The target is an ABM domain-containing protein from Corynebacterium: MHIVNIRFKPKAKYVDTFRYTVDKFTESTRAEEGCLYFDWFRNTDYPGEYLVIGVWTDEGAKEHIKSEHYTRAQETLPPLLQQTPMIIQSEFSKKKGWERFSEFTVY

The starting binder is a nanobody, numbered sequentially along its chain: EVQLVESGGGLVQAGGFLRLSCELRGSKLSDYTMAWFRQAPGKEREFVAGMYTSAYYEEFVKGRFTISRDNAKSTVYLQMSSLKPEDTAIYFCARDKGYGPIFELENYAYWGRGTQVTVSS

Modelled complex:
């Protein structure tokens, strides 16, 4: 499986609408057969920054970067951003996806 | 081939309401971000509301207008309530080009002819 974490910093005039700007890209990505997780988060301490977390199967990750919506995002998003996004990504063995974190058990 | 046909405009008294409709022909509505813009006499065309799955509104209409869509009817709506004389304008429906900012005119490739909304005091 592949996991990616990407930090986006939209230019000031695009910050508050950015989630709506990427809405179609997001829905198209979630519809991919090999997409296991794809969600946006806004940095509470620095609200001009967004984080996306995506998880794919190995084949799904290859298909994602070949997709039309990925190609369109590469064309349309950079002009809206202050800087090239930062990424941390990893490959890992097949596991169950999200698991309960037992150290913070809620009874 | 791509056509947007607005309807539902008219004359209404202040505090009233209207429902605008926009039928998209020649495209699959569910593939596109749709928006309403308006243009008052002597003013530039301005964004009102837009959506793909979630709706975004300009501040001057927030709480008074609701955008919605019915993909089966290939139609997007603007439900307008608590109308003010300042809302008097031609209202345009627009379909996006792709993946750009929802409020920018340049993001929209196809436009309807518009429907007049007139709010009397």
């Amino acid at each position: 499986m592949h996991i990616v974490n990407i930090r986006f910093k939209p230019k000031a005039k695009y910050v508050d609408t950015f989630r709506y700007t990427v809405d179609k890209f997001t829905e198209s990505t979630r519809a991919e057969e090999g997409c296991l997780y794809f969600d946006w988060f806004r940095n509470t301490d620095y609200p001009g920054e967004y984080l996306v977390i995506g998880v794919w199967t190995d084949e799904g990750a290859k298909e994602h970067i070949k997709s039309e919506h990925y190609t369109r995002a590469q064309e349309t998003l950079p002009p809206l951003l202050q800087q090239t996004p930062m990424i941390i990504q990893s490959e890992f063995s097949k596991k169950k996806g999200w698991e309960r974190f037992s150290e913070f058990t809620v009874y | 081939e791509v056509q947007l046909v607005e309807s539902g405009g008219g004359l209404v008294q202040a505090g009233g309401f209207l429902r605008l409709s926009c039928e998209l022909r020649g495209s699959k509505l569910s593939d596109y971000t749709m928006a309403w813009f308006r243009q008052a006499p002597g003013k530039e065309r301005e964004f009102v509301a837009g959506m793909y799955t979630s709706a975004y509104y300009e501040e001057f209409v927030k709480g008074r207008f609701t955008i919605s869509r019915d993909n089966a009817k290939s139609t997007v709506y603007l439900q307008m309530s608590s109308l003010k004389p300042e809302d008097t304008a031609i209202y345009f429906c627009a379909r996006d080009k792709g993946y750009g900012p929802i409020f920018e005119l340049e993001n929209y490739a196809y436009w309807g002819r518009g429907t007049q909304v007139t709010v009397s005091s």

All structures and binding outcomes here are computed predictions, with no measurements behind them.

Applied to this binder, phenylalanine in place of Tyr99 and aspartate in place of Glu104, both in CDR3, are predicted to be highly detrimental to binding. Tyr99 originally lies against the target's Lys24, Phe25, His69, Arg72 and Thr76, while Glu104 forms a salt bridge with its Lys13 and a hydrogen bond with its Tyr14. The variant has no reliable bound structure, so neither the missing hydroxyl nor the shorter acid can be singled out.

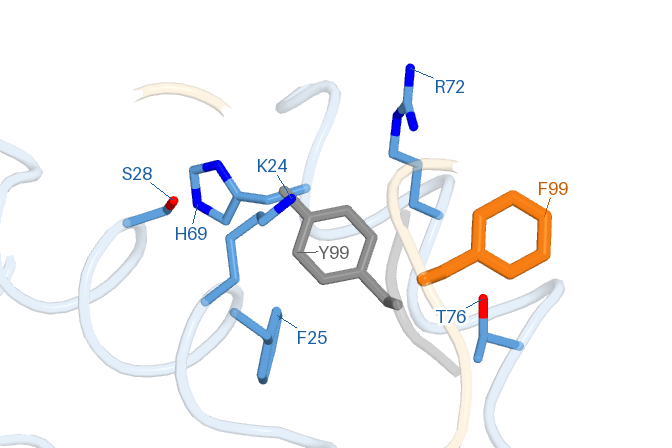
Phenylalanine in place of Tyr99 near target Lys24, His69 and Arg72, with the old side chain gray, the new one orange and target residues blue. Each close-up shows one of several predicted models, with close polar atoms joined by dashes; the text follows the consensus of the predictions, so the two can differ.

Predicted binding with lysine in place of Thr33 (CDR1) and tryptophan in place of Tyr52 (CDR2) is severely impaired. Thr33 only grazes the target's Lys24, and Tyr52 rests on its Asp23, Lys24 and Glu27. The variant cannot be placed with confidence; charge repulsion from Lys24 and crowding by the larger ring are both possible.

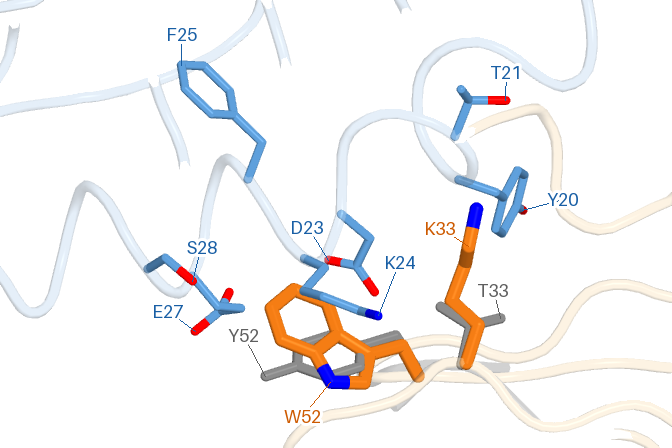
Tryptophan in place of Tyr52 and lysine in place of Thr33, overlaid on the earlier pose near target Asp23, Lys24 and Glu27.

Two changes are made to CDR3: leucine in place of Tyr99 and asparagine in place of Gly100. The predicted outcome is a steep decline in binding, with no dependable pose. Leucine lacks tyrosine's broad ring, and asparagine adds bulk where glycine just brushes the target's Thr21. Either could unsettle the loop.

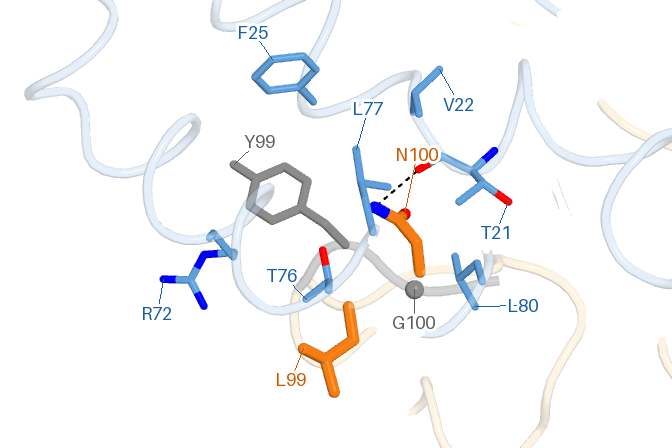
Leucine in place of Tyr99 and asparagine in place of Gly100, near target Thr21, Phe25 and Arg72.

The binder receives valine in place of Thr53, asparagine in place of Ser54 and leucine in place of Gly98. What follows is a predicted enhancement of binding. In CDR2, Val53 gives up threonine's side-chain hydrogen bond to the target's Asp23 but keeps the backbone bond and the packing on its Glu27. Asn54 adds packing and a side-chain hydrogen bond to Asp23, plausibly compensating. In CDR3, Leu98 lacks glycine's backbone bond to target Lys24 in this model, while Ile102 gains contact with target Thr17. The three mutations share the credit and enter the baseline, the design on which further trials build.

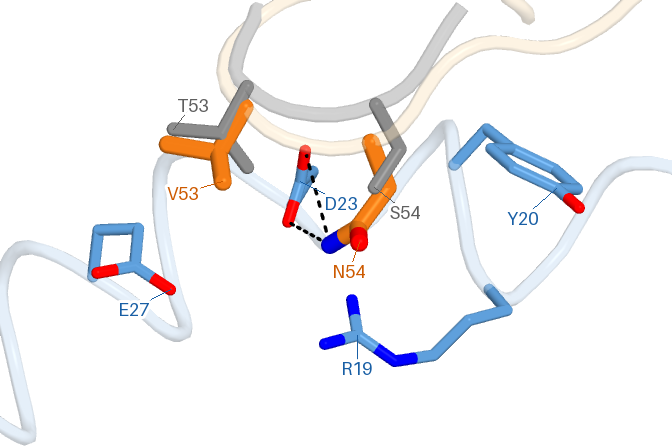
Asparagine in place of Ser54 and valine in place of Thr53, near target Tyr20, Asp23 and Glu27.

Phenylalanine in place of Tyr52 and serine in place of Tyr57 are predicted to be beneficial. Phe52 covers the same target residues, Asp23, Lys24 and Glu27, suggesting that the hydroxyl is dispensable. Position 57 makes no lasting contact before or after, so the contacts leave the gain unexplained. Both mutations join the baseline.

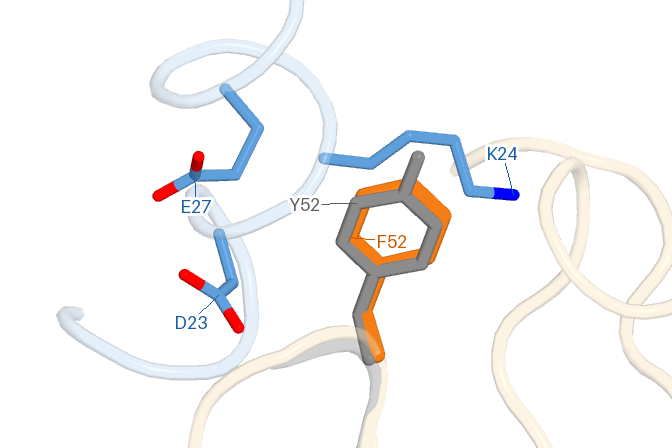
Phenylalanine in place of Tyr52, beside target Asp23, Lys24 and Glu27.

With asparagine in place of Asp31 and tyrosine in place of Phe103, modelled binding is greatly impaired. In CDR1, Asn31 keeps the backbone bond to target Lys24. In CDR3, Tyr103 still lies on target Tyr14 and Thr17 and adds a hydrogen bond to the backbone of Lys13, while the binder's Ile102 gains a backbone bond to target Thr21. These contacts do not account for the loss, although removing a negative charge near Lys24 may matter.

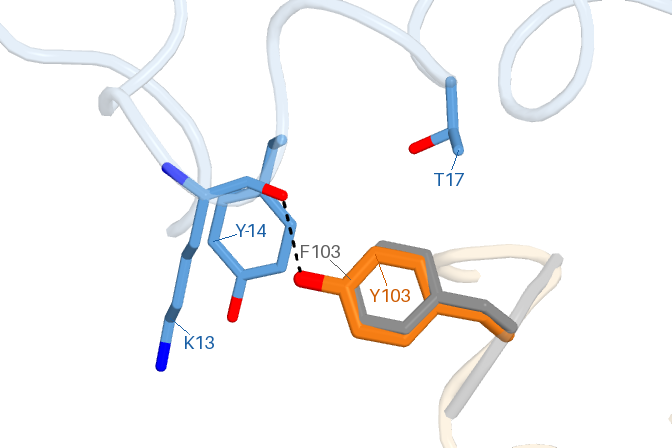
Tyrosine in place of Phe103, beside target Lys13, Tyr14 and Thr17.

The next trial puts arginine in place of Tyr99, alanine in place of Ile102 and glutamine in place of Phe103. The computed outcome is a sharp decline, and no credible complex emerges. Together the mutations strip CDR3 of much of its hydrophobic surface, including that facing the target's Tyr14, Thr17 and Tyr20, and may bring a positive charge near its Lys24 and Arg72.

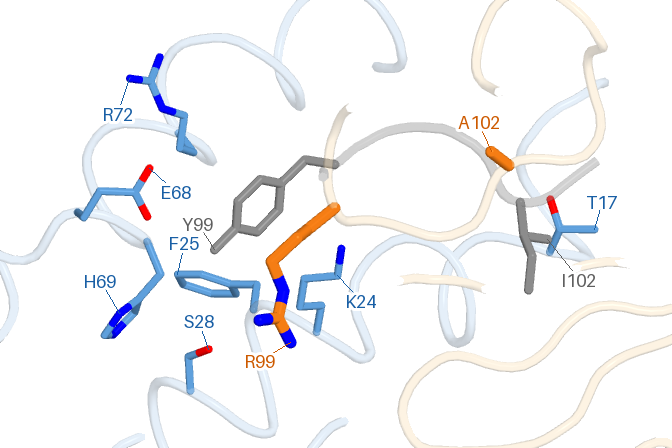
Arginine in place of Tyr99 and alanine in place of Ile102, overlaid on the earlier pose near target Thr17, Lys24 and Arg72.

The binder is changed by leucine in place of Phe103 and aspartate in place of Glu104. Enhanced binding is predicted. Leu103 trades the target's Tyr14 for its Lys13 while staying on Thr17. Asp104 retains the salt bridge to Lys13 and the hydrogen bond to Tyr14, and also packs against that ring. The binder's Ile102 gains a backbone bond to target Thr21, though Tyr99 leaves target Thr76. The smaller pair may fit more snugly, and it enters the baseline. Aspartate is therefore acceptable here, casting some suspicion on Phe99 in the first trial.

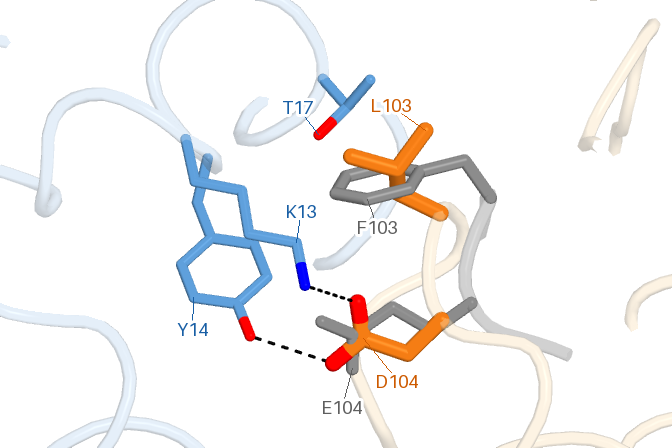
Leucine in place of Phe103 and aspartate in place of Glu104, beside target Lys13, Tyr14 and Thr17.

Serine in place of Pro101 and glutamine in place of Asp104 are expected to be very detrimental. Proline touches target Tyr14 and Leu80, whereas serine reaches only Tyr14. Neutral Gln104 keeps the hydrogen bond to Tyr14 but loses the packing there and the Lys13 salt bridge. The binder's Tyr99 regains target Thr76, but Leu103 leaves Lys13, and Leu98 loses a backbone bond to target Lys24 that the baseline now shows. Proline's rigidity and the acid's charge may both help seat CDR3.

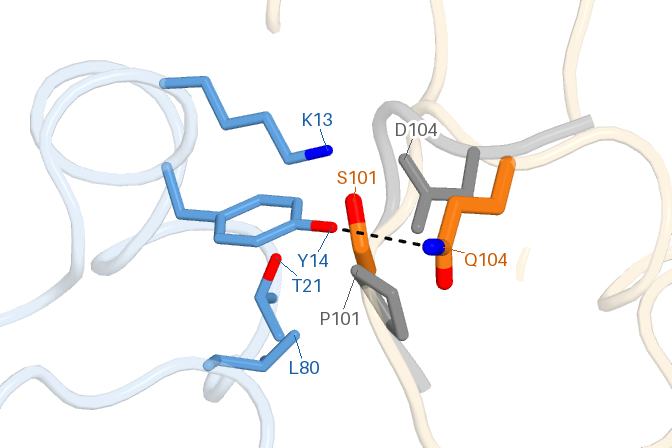
Serine in place of Pro101 and glutamine in place of Asp104, near target Lys13, Tyr14 and Leu80.

Under isoleucine in place of Phe52, phenylalanine in place of Leu98 and phenylalanine in place of Leu103, predicted binding is badly impaired, leaving no trustworthy pose. Earlier baselines accommodate Phe103, so the likelier causes are the loss of the flat ring over target Asp23, Lys24 and Glu27 or the new ring at position 98.

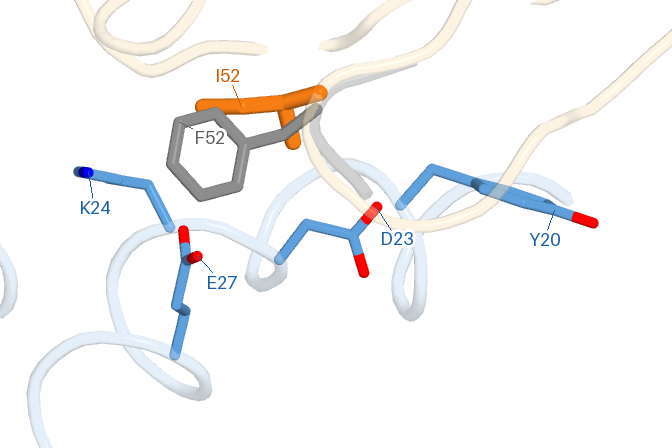
Isoleucine in place of Phe52, near target Asp23, Lys24 and Glu27.

CDR2 receives isoleucine in place of Val53 and proline in place of Tyr56. The outcome is a large predicted decline, with the binding geometry unresolved. Isoleucine adds bulk beside the target's Glu27. Proline removes the ring lying on its Thr17 and Tyr20 and restricts the backbone, making it the more probable, though unproven, cause.

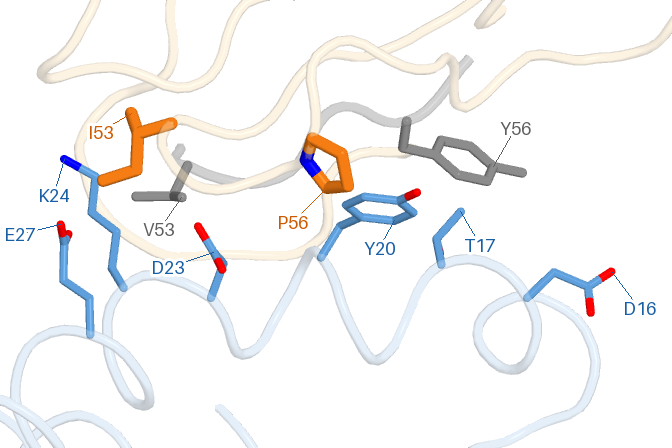
Isoleucine in place of Val53 and proline in place of Tyr56, near target Thr17, Tyr20 and Glu27.

The binder takes aspartate in place of Val53, glutamine in place of Asp96 and glutamate in place of Tyr99. Severe impairment follows in the prediction. Asp53 keeps its backbone bond to target Asp23 but puts a negative charge beside Glu27. In CDR3, Gln96 forfeits the salt bridge to target Lys24, and Glu99 exchanges packing on Lys24, His69 and Arg72 for a salt bridge to Arg72. The binder's Leu98 and Leu103 also lose their holds on target Lys24 and Lys13, respectively. The new ion pair apparently cannot repay these costs.

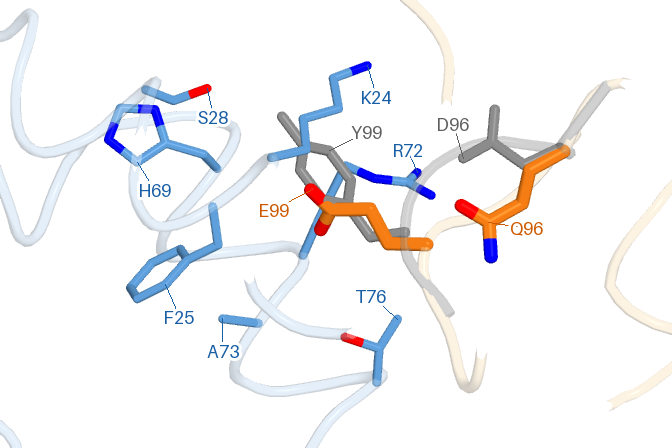
Glutamate in place of Tyr99 and glutamine in place of Asp96, near target Lys24, His69 and Arg72.

Tryptophan in place of Phe52, alanine in place of Val53 and phenylalanine in place of Tyr56 are predicted to be strongly detrimental. Trp52 keeps the same partners, Ala53 no longer reaches target Glu27, and Phe56 adds target Asp16. Elsewhere in the binder, Thr33 gains a hydrogen bond to target Lys24, but Asp31 loses its own, and Tyr99 leaves target Lys24 and His69. A change in CDR2 bulk may shift how the other loops sit.

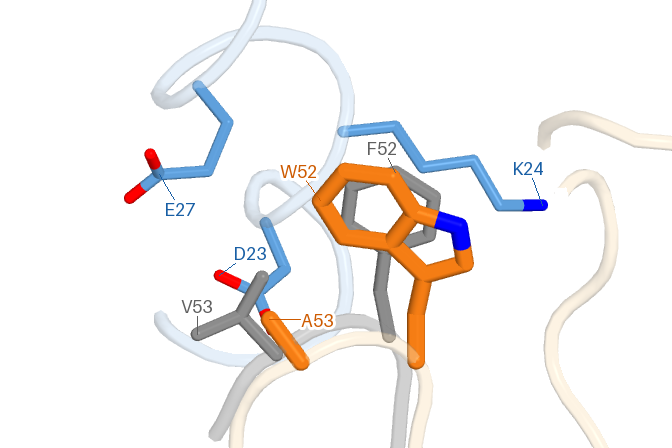
Tryptophan in place of Phe52 and alanine in place of Val53, beside target Asp23, Lys24 and Glu27.

With tyrosine in place of Leu98 and tryptophan in place of Tyr99, predicted binding is essentially preserved. Tyr98 keeps the backbone bond to target Lys24 and adds packing on Arg72. Trp99 leaves target Lys24 and His69 and spreads over Thr21, Val22, Phe25, Arg72, Ala73, Thr76 and Leu77. This region seems to accept a larger ring, but the broader contact brings no clear gain, and the baseline stands.

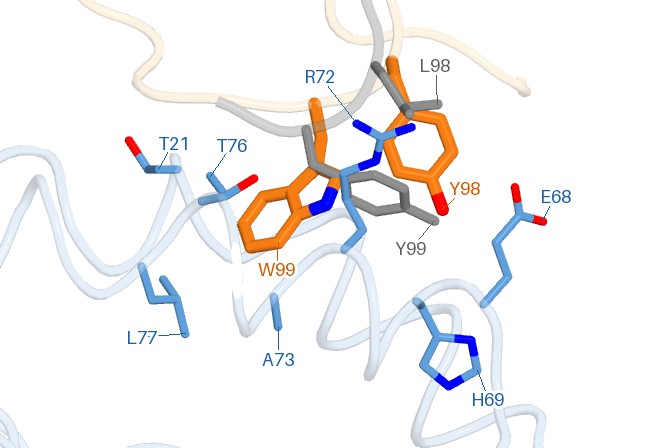
Tryptophan in place of Tyr99 and tyrosine in place of Leu98, near target Thr21, Arg72 and Thr76.

Another trial places phenylalanine in place of Tyr99 and arginine in place of Gly100. Computed binding declines steeply, and no convincing pose is found. Arginine may not fit where glycine skims target Thr21. Phenylalanine also lacks the polar group that both tyrosine and tryptophan carry, though its effect is not isolated.

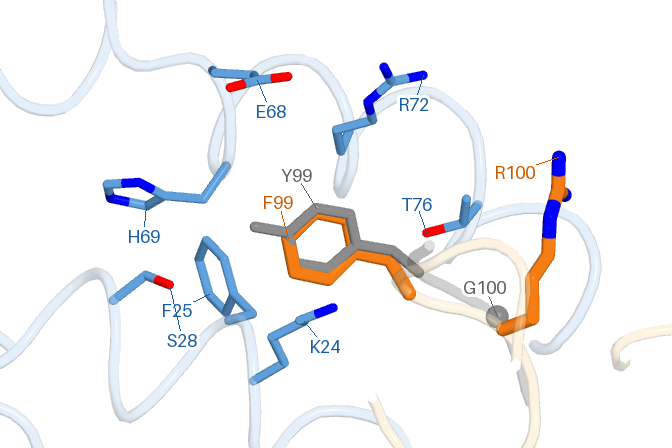
Phenylalanine in place of Tyr99 and arginine in place of Gly100, near target Lys24, His69 and Arg72.

The binder is changed by valine in place of Thr33, tryptophan in place of Leu103 and proline in place of Asp104. A major impairment is predicted. Val33 has no lasting contact, Trp103 trades target Lys13 for Tyr14, and Pro104 abandons both. The binder's Tyr99 and Pro101 gain contacts, but Asp96 and Leu98 release target Lys24, and Ile102 leaves target Thr17. CDR3 appears to rearrange at the expense of its salt bridges.

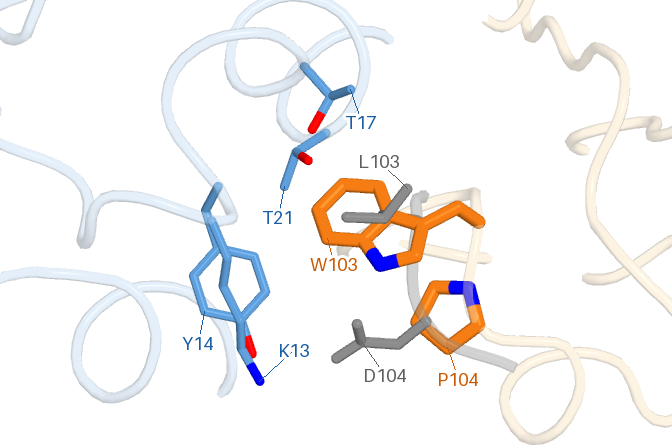
Tryptophan in place of Leu103 and proline in place of Asp104, near target Lys13, Tyr14 and Thr17.

Isoleucine in place of Ala55, aspartate in place of Leu98 and asparagine in place of Ile102 are expected to be highly detrimental, yielding no reliable complex. Ala55, in CDR2, scarcely meets target Tyr20, and Leu98 binds through its backbone. Ile102 covers target Thr17, Tyr20 and Thr21, so a polar replacement there is a plausible culprit among the three.

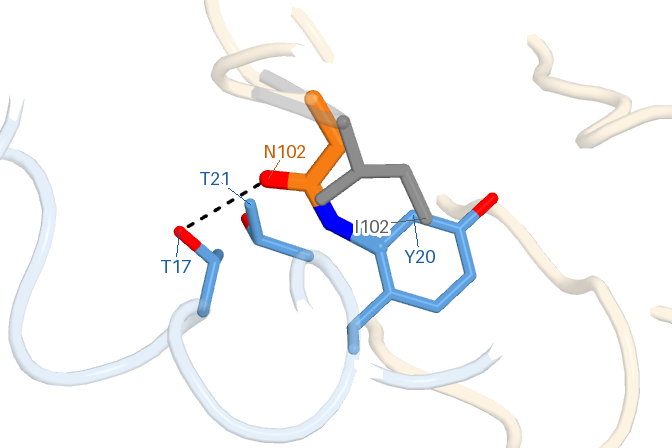
Asparagine in place of Ile102, near target Thr17, Tyr20 and Thr21.

Modelled binding with tyrosine in place of Ile102 and glutamine in place of Leu103 is greatly impaired. Tyr102 stays on target Tyr20 and bonds to its backbone but loses Thr17 and Thr21. Gln103 forms hydrogen bonds to target Thr17 and the Lys13 backbone while giving up packing on Lys13, and the binder's Asp104 stops packing on target Tyr14. The new bonds seem a poor exchange for close aliphatic contact, perhaps because polar groups must first shed water.

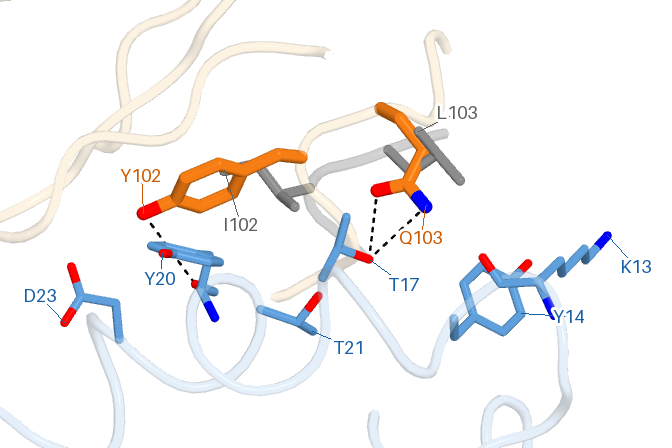
Tyrosine in place of Ile102 and glutamine in place of Leu103, near target Lys13, Thr17 and Tyr20.

The best design is the baseline from the eighth trial, carrying Phe52, Val53, Asn54, Ser57, Leu98, Leu103 and Asp104. It has a confidently modelled interface and is predicted to bind far better than the starting nanobody.

Its sequence is: EVQLVESGGGLVQAGGFLRLSCELRGSKLSDYTMAWFRQAPGKEREFVAGMFVNAYSEEFVKGRFTISRDNAKSTVYLQMSSLKPEDTAIYFCARDKLYGPILDLENYAYWGRGTQVTVSS

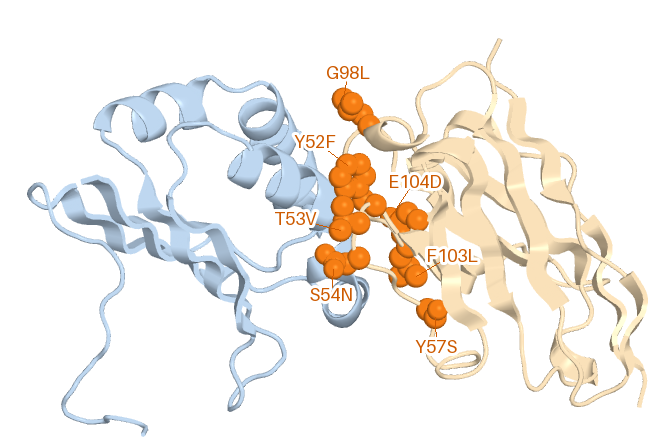
The final complex, with the target pale blue, the binder pale orange and side chains that differ from the start as orange spheres.

The predictions favor a binder that covers the target's helical face with hydrophobic side chains and pairs acids with its lysines: Asp96 with target Lys24, and Asp104 with target Lys13 and Tyr14. In CDR2, they favor phenylalanine at 52 and valine at 53 against target Asp23 and Glu27, asparagine at 54 bonding to Asp23, and tyrosine at 56 over target Thr17 and Tyr20. In CDR3, they favor tyrosine at 99 near target His69 and Arg72, or tryptophan alongside Tyr98, followed by glycine at 100. Proline at 101 meets target Tyr14 and Leu80, and aliphatic residues at 102 and 103 cover the stretch from target Lys13 to Thr21.

Because every trial combines mutations, these preferences remain inferences. With that caution, the predictions argue against neutralizing the binder's acids at 31, 96 or 104, placing an acid beside target Glu27, using tryptophan at 52, enlarging Gly100, or trading the packing at 99, 102 and 103 for new polar bonds.